# Editing a nanobody against a bacterial glutaredoxin

The target was a glutaredoxin from Gammaproteobacteria: MNSKTLLLYSGDGCHLCDQAKDIVFQVLPADWRLEEISIRGVPELEARYGVRIPVIAIAGGEEKGWPFTAGQVRKMVGMSEA

The starting binder was a 124-residue nanobody: QVQLQESGGGLVQAGGSLRLSCAASGRTSSIYIMGWFRQAPGKEREFVAAVRADDDSTYYADSVKGRFTISRDNAKNTVFLQMNSLKPEDTAVYYCAGLADKWGLGSPSFKIYWGKGTQVTVSS

Predicted starting complex, target first:
């Protein structure tokens, strides 16, 4: 398990997914990666995420659907400021 | 796949100005957003400013709003940070960063690419 990868579930023409990337860029720690996963053509992913995209997630951990803020993403990846 | 090179750092008195540049090379068409982070001694790296490649939307940390301006030269894949009204608290290594498609062909994997940093020192 690579614990330093943030997943972004997205779909075709997802303008909110672009906004999600802007937020992630601002707060993702330097030793983390962002991996975008298209739900298109994957029935299980479409069923789970289709109405919720963009959804950010940590493998085996927390998921958060739109809307989310930079602070919420920072907390999710373990950068506690609270 | 993407290389970032900063320039323009240096020593400046408080109240002064500096302009940083970041030139991108390699698979530059895969870059969605570019920007600047900084890291002062003993502190965590923090976001400073960013600009989107597709519509030039800009984002700023609260600590620099009104003093710093980010801009981009589309033709040269270069991003600039104009830093005005500099304070000793702005002293840090400034890193250029870009979020880009790792394989450059609409791949599902993205990475933040980092420059090597340029030192900015603001004396009181």
């Amino acid at each position: 398990m690579n614990s330093k990868t943030l997943l972004l579930y997205s779909g075709d023409g997802c303008h909110l997914c672009d906004q999600a990337k802007d937020i992630v860029f601002q707060v993702l720690p330097a030793d983390w990666r962002l991996e975008e996963i298209s739900i298109r053509g994957v029935p299980e992913l479409e069923a789970r995420y289709g109405v919720r995209i963009p959804v950010i997630a940590i493998a085996g951990g927390e998921e958060k659907g739109w809307p989310f803020t930079a602070g919420q993403v920072r907390k999710m990846v373990g950068m506690s400021e609270a | 796949q993407v290389q970032l090179q900063e320039s323009g750092g240096g020593l400046v008195q408080a109240g002064g100005s500096l302009r940083l540049s970041c030139a991108a090379s390699g698979r530059t068409s895969s870059i969605y957003i570019m920007g600047w982070f900084r890291q002062a001694p003993g502190k965590e790296r923090e976001f400073v400013a960013a600009v989107r490649a597709d519509d030039d939307s800009t984002y700023y940390a609260d600590s620099v709003k009104g003093r710093f301006t980010i801009s981009r030269d589309n033709a040269k894949n270069t991003v600039f940070l104009q830093m005005n009204s500099l304070k000793p608290e702005d002293t840090a290594v400034y890193y250029c960063a870009g979020l880009a498609d790792k394989w450059g062909l609409g791949s599902p994997s993205f990475k933040i690419y980092w420059g090597k940093g340029t030192q900015v020192t603001v004396s009181s």

The target site included helix residues Asp18, Gln19, Lys21, Asp22, Phe25 and Gln26, loop residues Leu28, Ala30 and Trp32, and a strand running through Arg33, Leu34, Glu35 and Glu36.

All structures and binding outcomes here were computed, not measured. Each trial edited the best design so far, called the reference, beginning with the starting nanobody, which had no reliably modelled pose. Numbering runs sequentially along each chain rather than following an antibody scheme.

## Trial 1: R52T

The binder's Arg52, in CDR2, became a short, neutral threonine. Its original contacts were unknown. With this edit, the binder was predicted to bind worse. The variant also lacked a reliable pose, leaving no contacts to explain the drop.

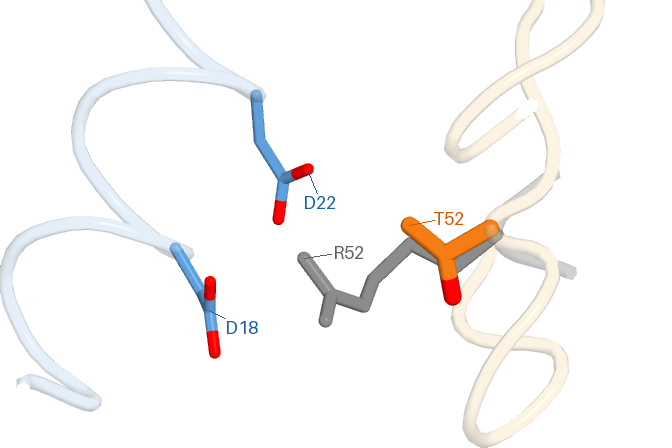
R52T near the target's Asp18 and Asp22, with the old side chain gray, the new one orange and target residues blue. The close-ups each come from a single predicted structure, whose polar contacts are dashed; the text counts only contacts that most of the models share.

## Trial 2: F110R

In CDR3, the binder's aromatic Phe110, also without established contacts, became a charged arginine. The variant seemed, in the prediction, to bind less strongly than the reference. Its placement stayed uncertain, and so did the cause.

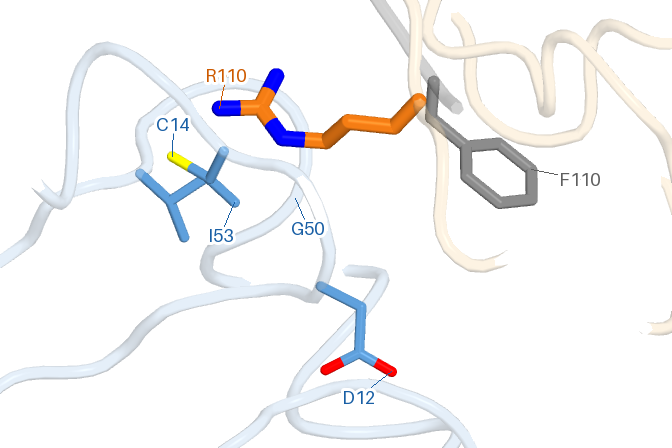
F110R with the target's Asp12, Cys14, Gly50 and Ile53, the old binder laid onto the new pose.

## Trial 3: S109I

The binder's Ser109, another CDR3 residue with no known partner, became isoleucine. The complex was predicted to form more readily, and S109I was carried forward.

A credible pose now emerged, with Ile109 against the target's Arg33 and Glu35. Both are charged at their tips but have hydrocarbon stems that can support a nonpolar neighbour. Isoleucine also favors an extended backbone, which may have helped CDR3 lie along the target strand.

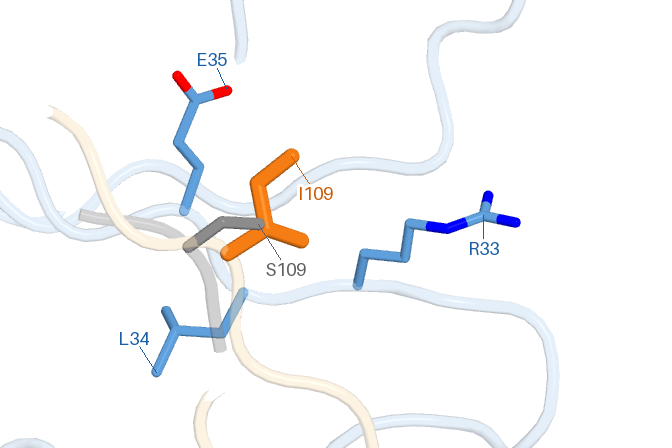
S109I beside the target's Arg33, Leu34 and Glu35.

## Trial 4: P108K

The binder's Pro108, whose backbone hydrogen-bonded to that of the target's Glu36, became lysine. Predicted binding improved, so P108K joined the reference.

Lys108 kept the backbone bond and added packing against Glu36. A positive side chain plausibly suited this acidic stretch, although no salt bridge appeared. Elsewhere, the binder's Tyr32 gained a hydrogen bond to target Asp18 and its Phe47 met target Phe25, while its Phe110 and Trp114 lost contact with target Glu36 and Ala30, respectively. Some of the benefit may have come from this resettling.

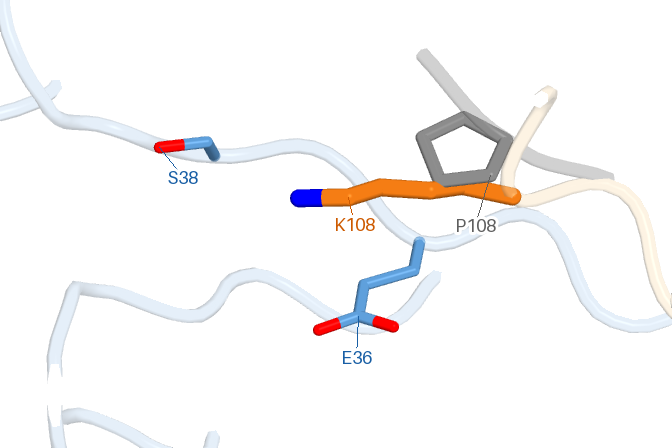
P108K beside the target's Glu36 and Ser38.

## Trial 5: G35R

The binder's Gly35, in CDR1, only grazed the target's Phe25. It became arginine. The variant was predicted to bind far less strongly than the reference, and its pose became unreliable. Glycine has no side chain, so it may have been leaving room for the target's ring, room that arginine would fill.

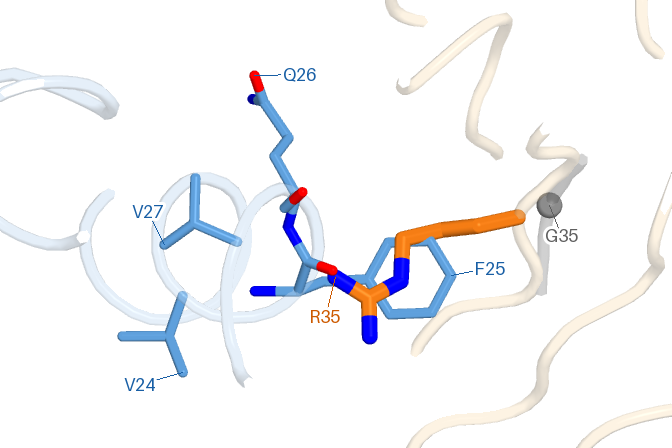
G35R with the target's Val24, Phe25, Gln26 and Val27, the variant laid onto the earlier design's pose.

## Trial 6: I33F/G98Y

Two aromatic rings entered the binder together. Phenylalanine replaced CDR1's Ile33, which rested against the target's Lys21 and Phe25, and tyrosine replaced CDR3's Gly98, which just brushed that same Phe25.

The complex was expected to form far less readily, and no dependable pose remained. Crowding around Phe25 was a plausible cause, but neither edit could be blamed individually.

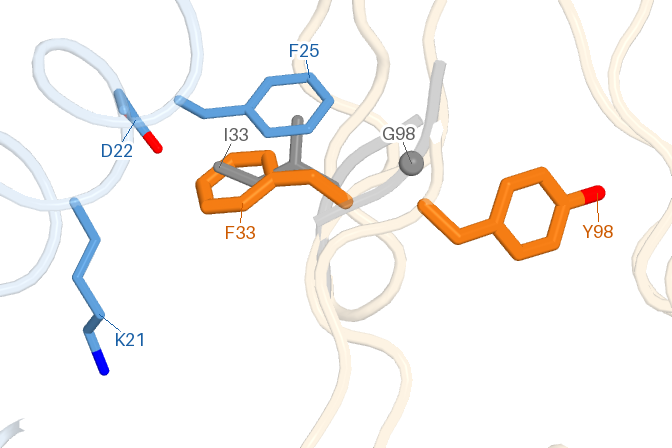
I33F/G98Y near the target's Lys21, Asp22 and Phe25.

## Trial 7: L99V

The binder's Leu99, in CDR3, lay against the target's Phe25 and was shortened to valine. With this edit, predicted binding became much worse, and the binder could no longer be placed reliably. Valine is also nonpolar, but it branches closer to the backbone and reaches less far. The contact probably depended on leucine's shape.

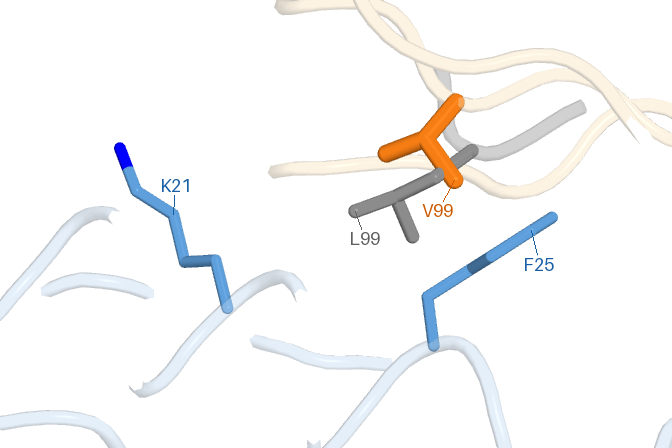
L99V near the target's Lys21 and Phe25.

## Trial 8: F110L

Leucine replaced the binder's Phe110, which packed against the target's Lys21 and Leu34 and shared a backbone hydrogen bond with Leu34. The variant appeared to bind less strongly than the reference in the model.

Leu110 kept these contacts, but the binder's Tyr32 lost its hold on target Asp18 and Lys21. The binder's Lys102 also moved away from the like-charged target Arg33, evidently without compensating. Since arginine had fared worse here too, the broad phenylalanine ring probably filled this spot best.

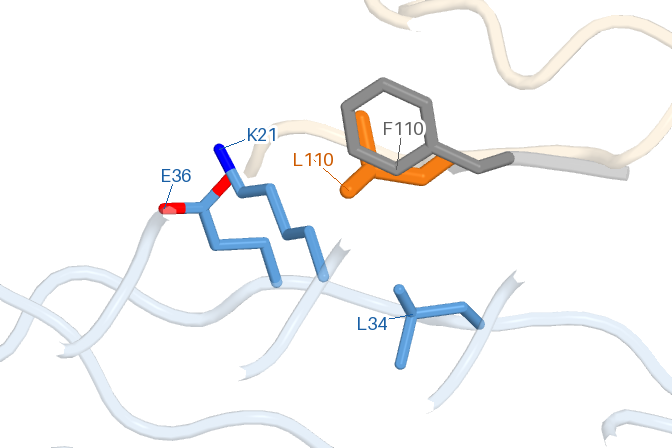
F110L among the target's Lys21, Leu34 and Glu36.

## Trial 9: I33Y/L99I

The binder's Ile33, touching target Lys21 and Phe25, became tyrosine, while its Leu99, also touching Phe25, became isoleucine. The complex was predicted to form much less readily, with no trustworthy pose.

Isoleucine branches early, as valine does, so it may have repeated the problem at position 99. The ring at position 33 could also have contributed, and this pair could not separate the two.

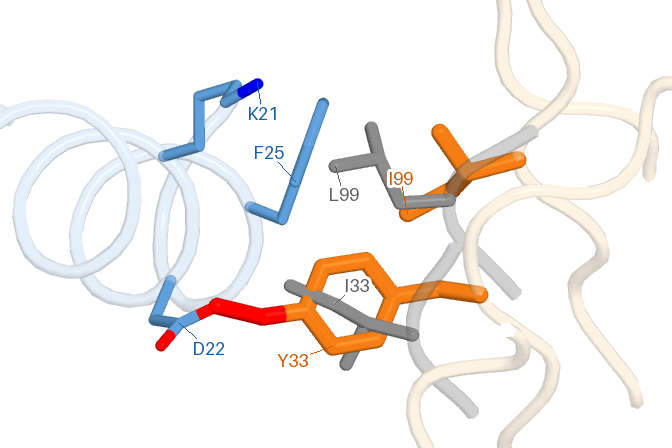
I33Y/L99I near the target's Lys21, Asp22 and Phe25.

## Trial 10: G35L

The binder's Gly35, at the fringe of the target's Phe25, became leucine. This binder was expected to bind far worse, and it had no settled pose. Leucine ordinarily packs well against aromatic rings, so the result suggested a shortage of space, which would also account for arginine's effect.

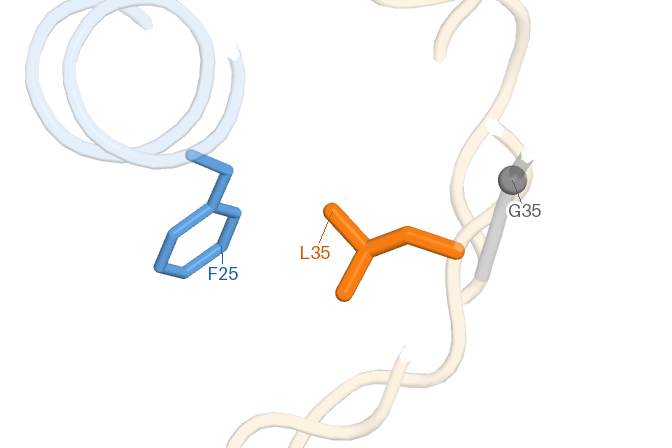
G35L beside the target's Phe25.

## Trial 11: I109P

Proline replaced the binder's Ile109, which in the reference leaned on the target's Arg33. The variant's modelled binding was far weaker, and its pose was no longer reliable.

The binder residues on either side formed backbone hydrogen bonds with target Glu36 and Leu34, much as paired strands do. Proline's ring restricts the backbone and probably distorted that arrangement.

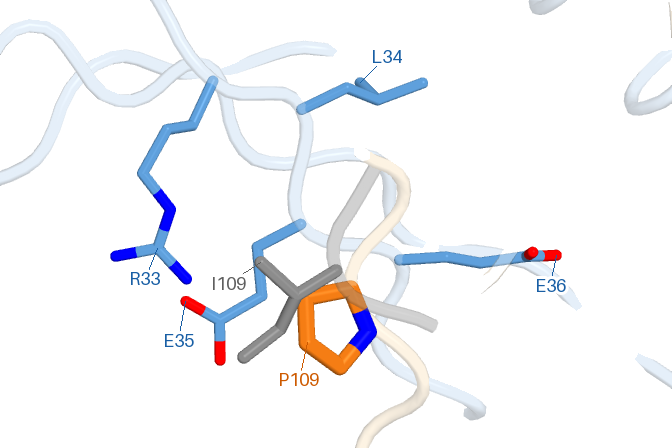
I109P along the target's Arg33, Leu34, Glu35 and Glu36.

## Trial 12: G35K

The binder's Gly35, in faint contact with the target's Phe25, became a long, flexible lysine. The complex was computed to form far less readily, again without a dependable pose. Charged and nonpolar replacements had now behaved alike, pointing to bulk as the likely problem.

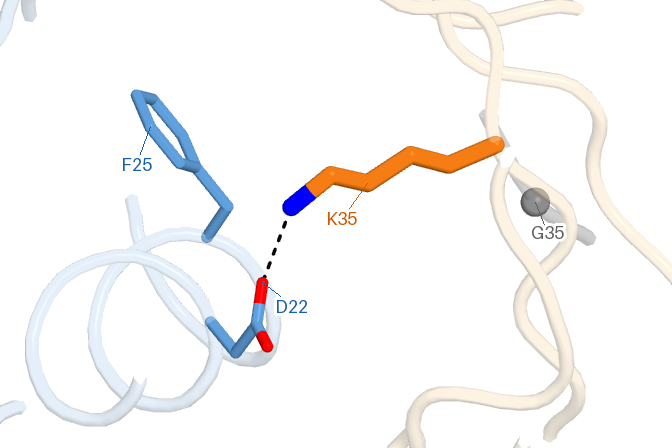
G35K near the target's Asp22 and Phe25.

## Trial 13: I109F

The binder's Ile109, resting on the target's Arg33, became phenylalanine. After this edit, the binder was predicted to bind worse.

Phe109 packed against target Glu35 instead, and the binder's Trp114 regained contact with target Ala30. Extra nonpolar surface was apparently not enough, and a compact, branched side chain may have suited the strand better.

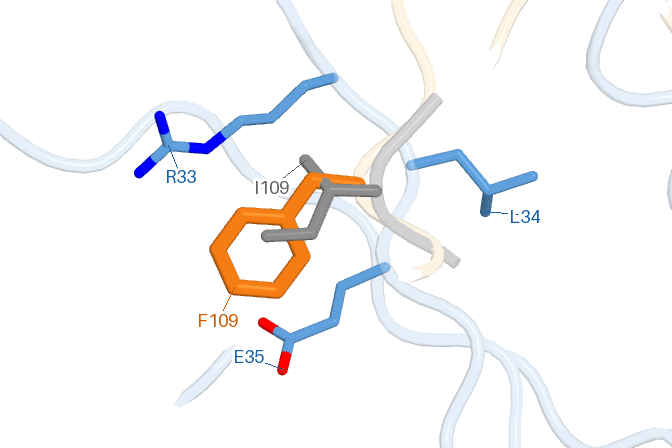
I109F beside the target's Arg33, Leu34 and Glu35.

## Trial 14: I109V

Valine, one carbon smaller, replaced the binder's Ile109 beside the target's Arg33. The variant seemed to bind about as strongly as the reference in the prediction, and isoleucine stayed.

Val109 also traded target Arg33 for Glu35, so that switch alone was unlikely to explain phenylalanine's result. Valine and isoleucine both branch at the first side-chain carbon and favor strands, which probably mattered more than the exact partner.

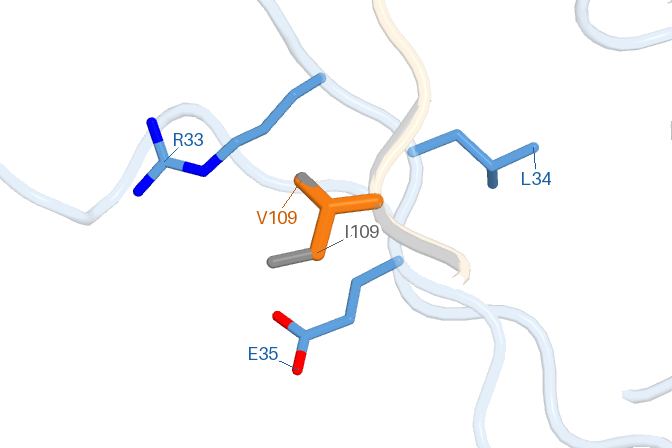
I109V beside the target's Arg33, Leu34 and Glu35.

## Trial 15: I33R

The binder's Ile33, packed against the target's Lys21 and Phe25, became arginine. The complex was expected to form more readily, and I33R was kept.

The new arginine still touched Phe25, while forming a salt bridge with target Asp22 and a hydrogen bond to the backbone of target Asp18. The Lys21 contact went, as did the bond from the binder's Tyr32 to Asp18. Arginine likely suited this boundary because its stem could cover the ring while its charged tip reached the acidic helix face.

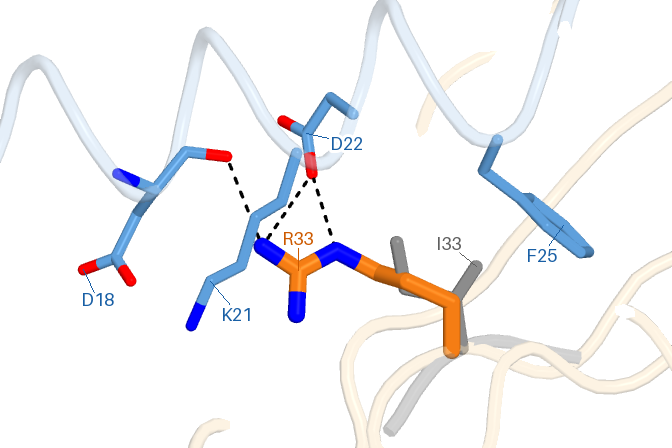
I33R among the target's Asp18, Lys21, Asp22 and Phe25.

## Trial 16: D101S/K111Y

In the binder's CDR3, Asp101 became serine and Lys111 became tyrosine. Neither old residue had a lasting target contact. With both edits, the binder was predicted to bind better, and the pair entered the reference.

Tyr111 packed against the target's Arg33, while Ser101 made no stable contact. The binder's Lys102 left the vicinity of that arginine, and its Phe47 lost contact with target Phe25. An aromatic ring beside arginine and less charge repulsion could both have helped, but neither edit was tested alone.

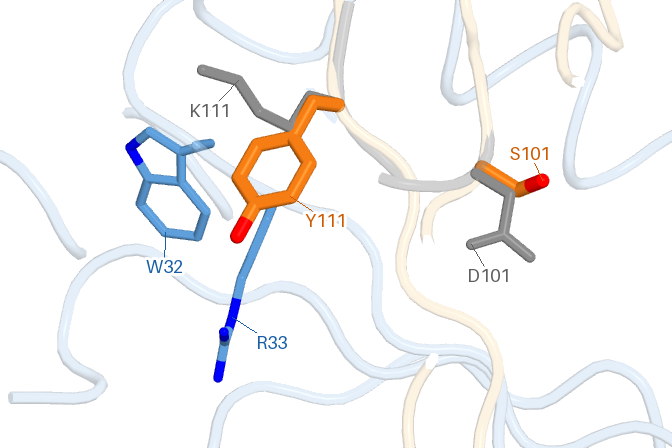
D101S/K111Y near the target's Trp32 and Arg33.

## Trial 17: Y59I

Isoleucine replaced the binder's Tyr59, in CDR2, which packed against the target's Asp22 and Gln26 and hydrogen-bonded to the Asp22 backbone. The variant appeared, by prediction, to bind less strongly than the reference.

Ile59 retained only the Asp22 packing. The lost hydrogen bond and Gln26 contact probably outweighed any relief as the binder's Asp54 moved away from the like-charged target Asp18.

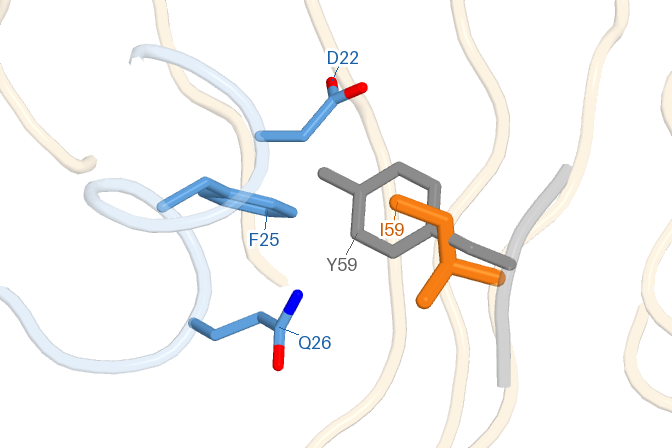
Y59I near the target's Asp22, Phe25 and Gln26.

## Trial 18: Y59L

The binder's Tyr59, bridging target Asp22 and Gln26, became leucine. The complex was predicted to form less readily. Leu59 touched only Gln26. Like isoleucine, it seemed unable to span both partners, and it had no hydroxyl for the hydrogen bond.

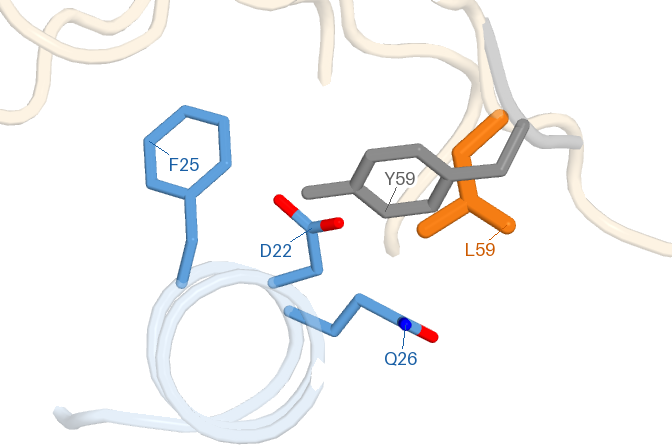
Y59L near the target's Asp22, Phe25 and Gln26.

## What this target wants from a binder

The best design carried I33R/D101S/P108K/I109 in place of Ser109, together with K111Y. It had a confidently modelled interface and far better predicted binding than the start.

Its sequence was: QVQLQESGGGLVQAGGSLRLSCAASGRTSSIYRMGWFRQAPGKEREFVAAVRADDDSTYYADSVKGRFTISRDNAKNTVFLQMNSLKPEDTAVYYCAGLASKWGLGSKIFYIYWGKGTQVTVSS

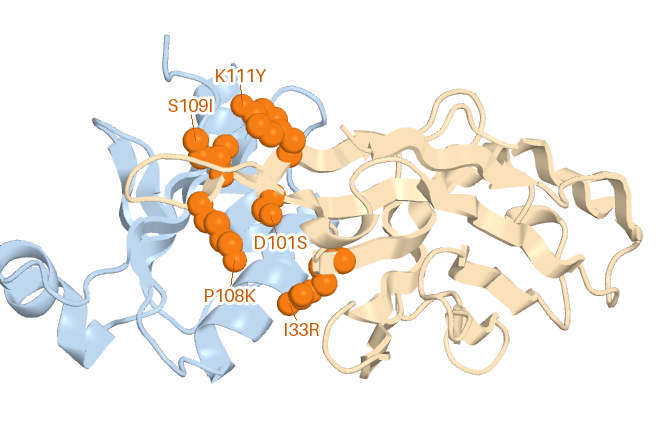
The final complex, with the target pale blue, the binder pale orange and side chains that differ from the start shown as orange spheres.

The predictions favored a close-fitting, largely nonpolar pocket around the target's Phe25, lined by the binder's Phe37, Ala50, Ala97, Leu99, Ile112 and the stem of Arg33. Leucine was preferred at binder position 99, and glycine at 35.

On the target helix, they favored positive charge and hydrogen-bond donors. The binder's Arg33 and Arg52 both formed salt bridges with target Asp22, and its Tyr59 bonded to that residue's backbone. The bond from binder Tyr32 to target Asp18 came and went, but was present in the final model.

Along the target strand, they favored an extended CDR3, with binder Lys108 and Phe110 making backbone bonds to target Glu36 and Leu34. Position 109 suited isoleucine or valine, and 110 suited phenylalanine. Tyrosine at 111 covered the target's Arg33, though its benefit was seen only alongside D101S.

The binder changes to avoid, by these predictions, were bulk at 35, valine at 99, proline or phenylalanine at 109, leucine or arginine at 110, threonine at 52 and aliphatic replacements for Tyr59. Aromatic rings at 33 and 98 and isoleucine at 99 remained suspect, having fared badly only in pairs.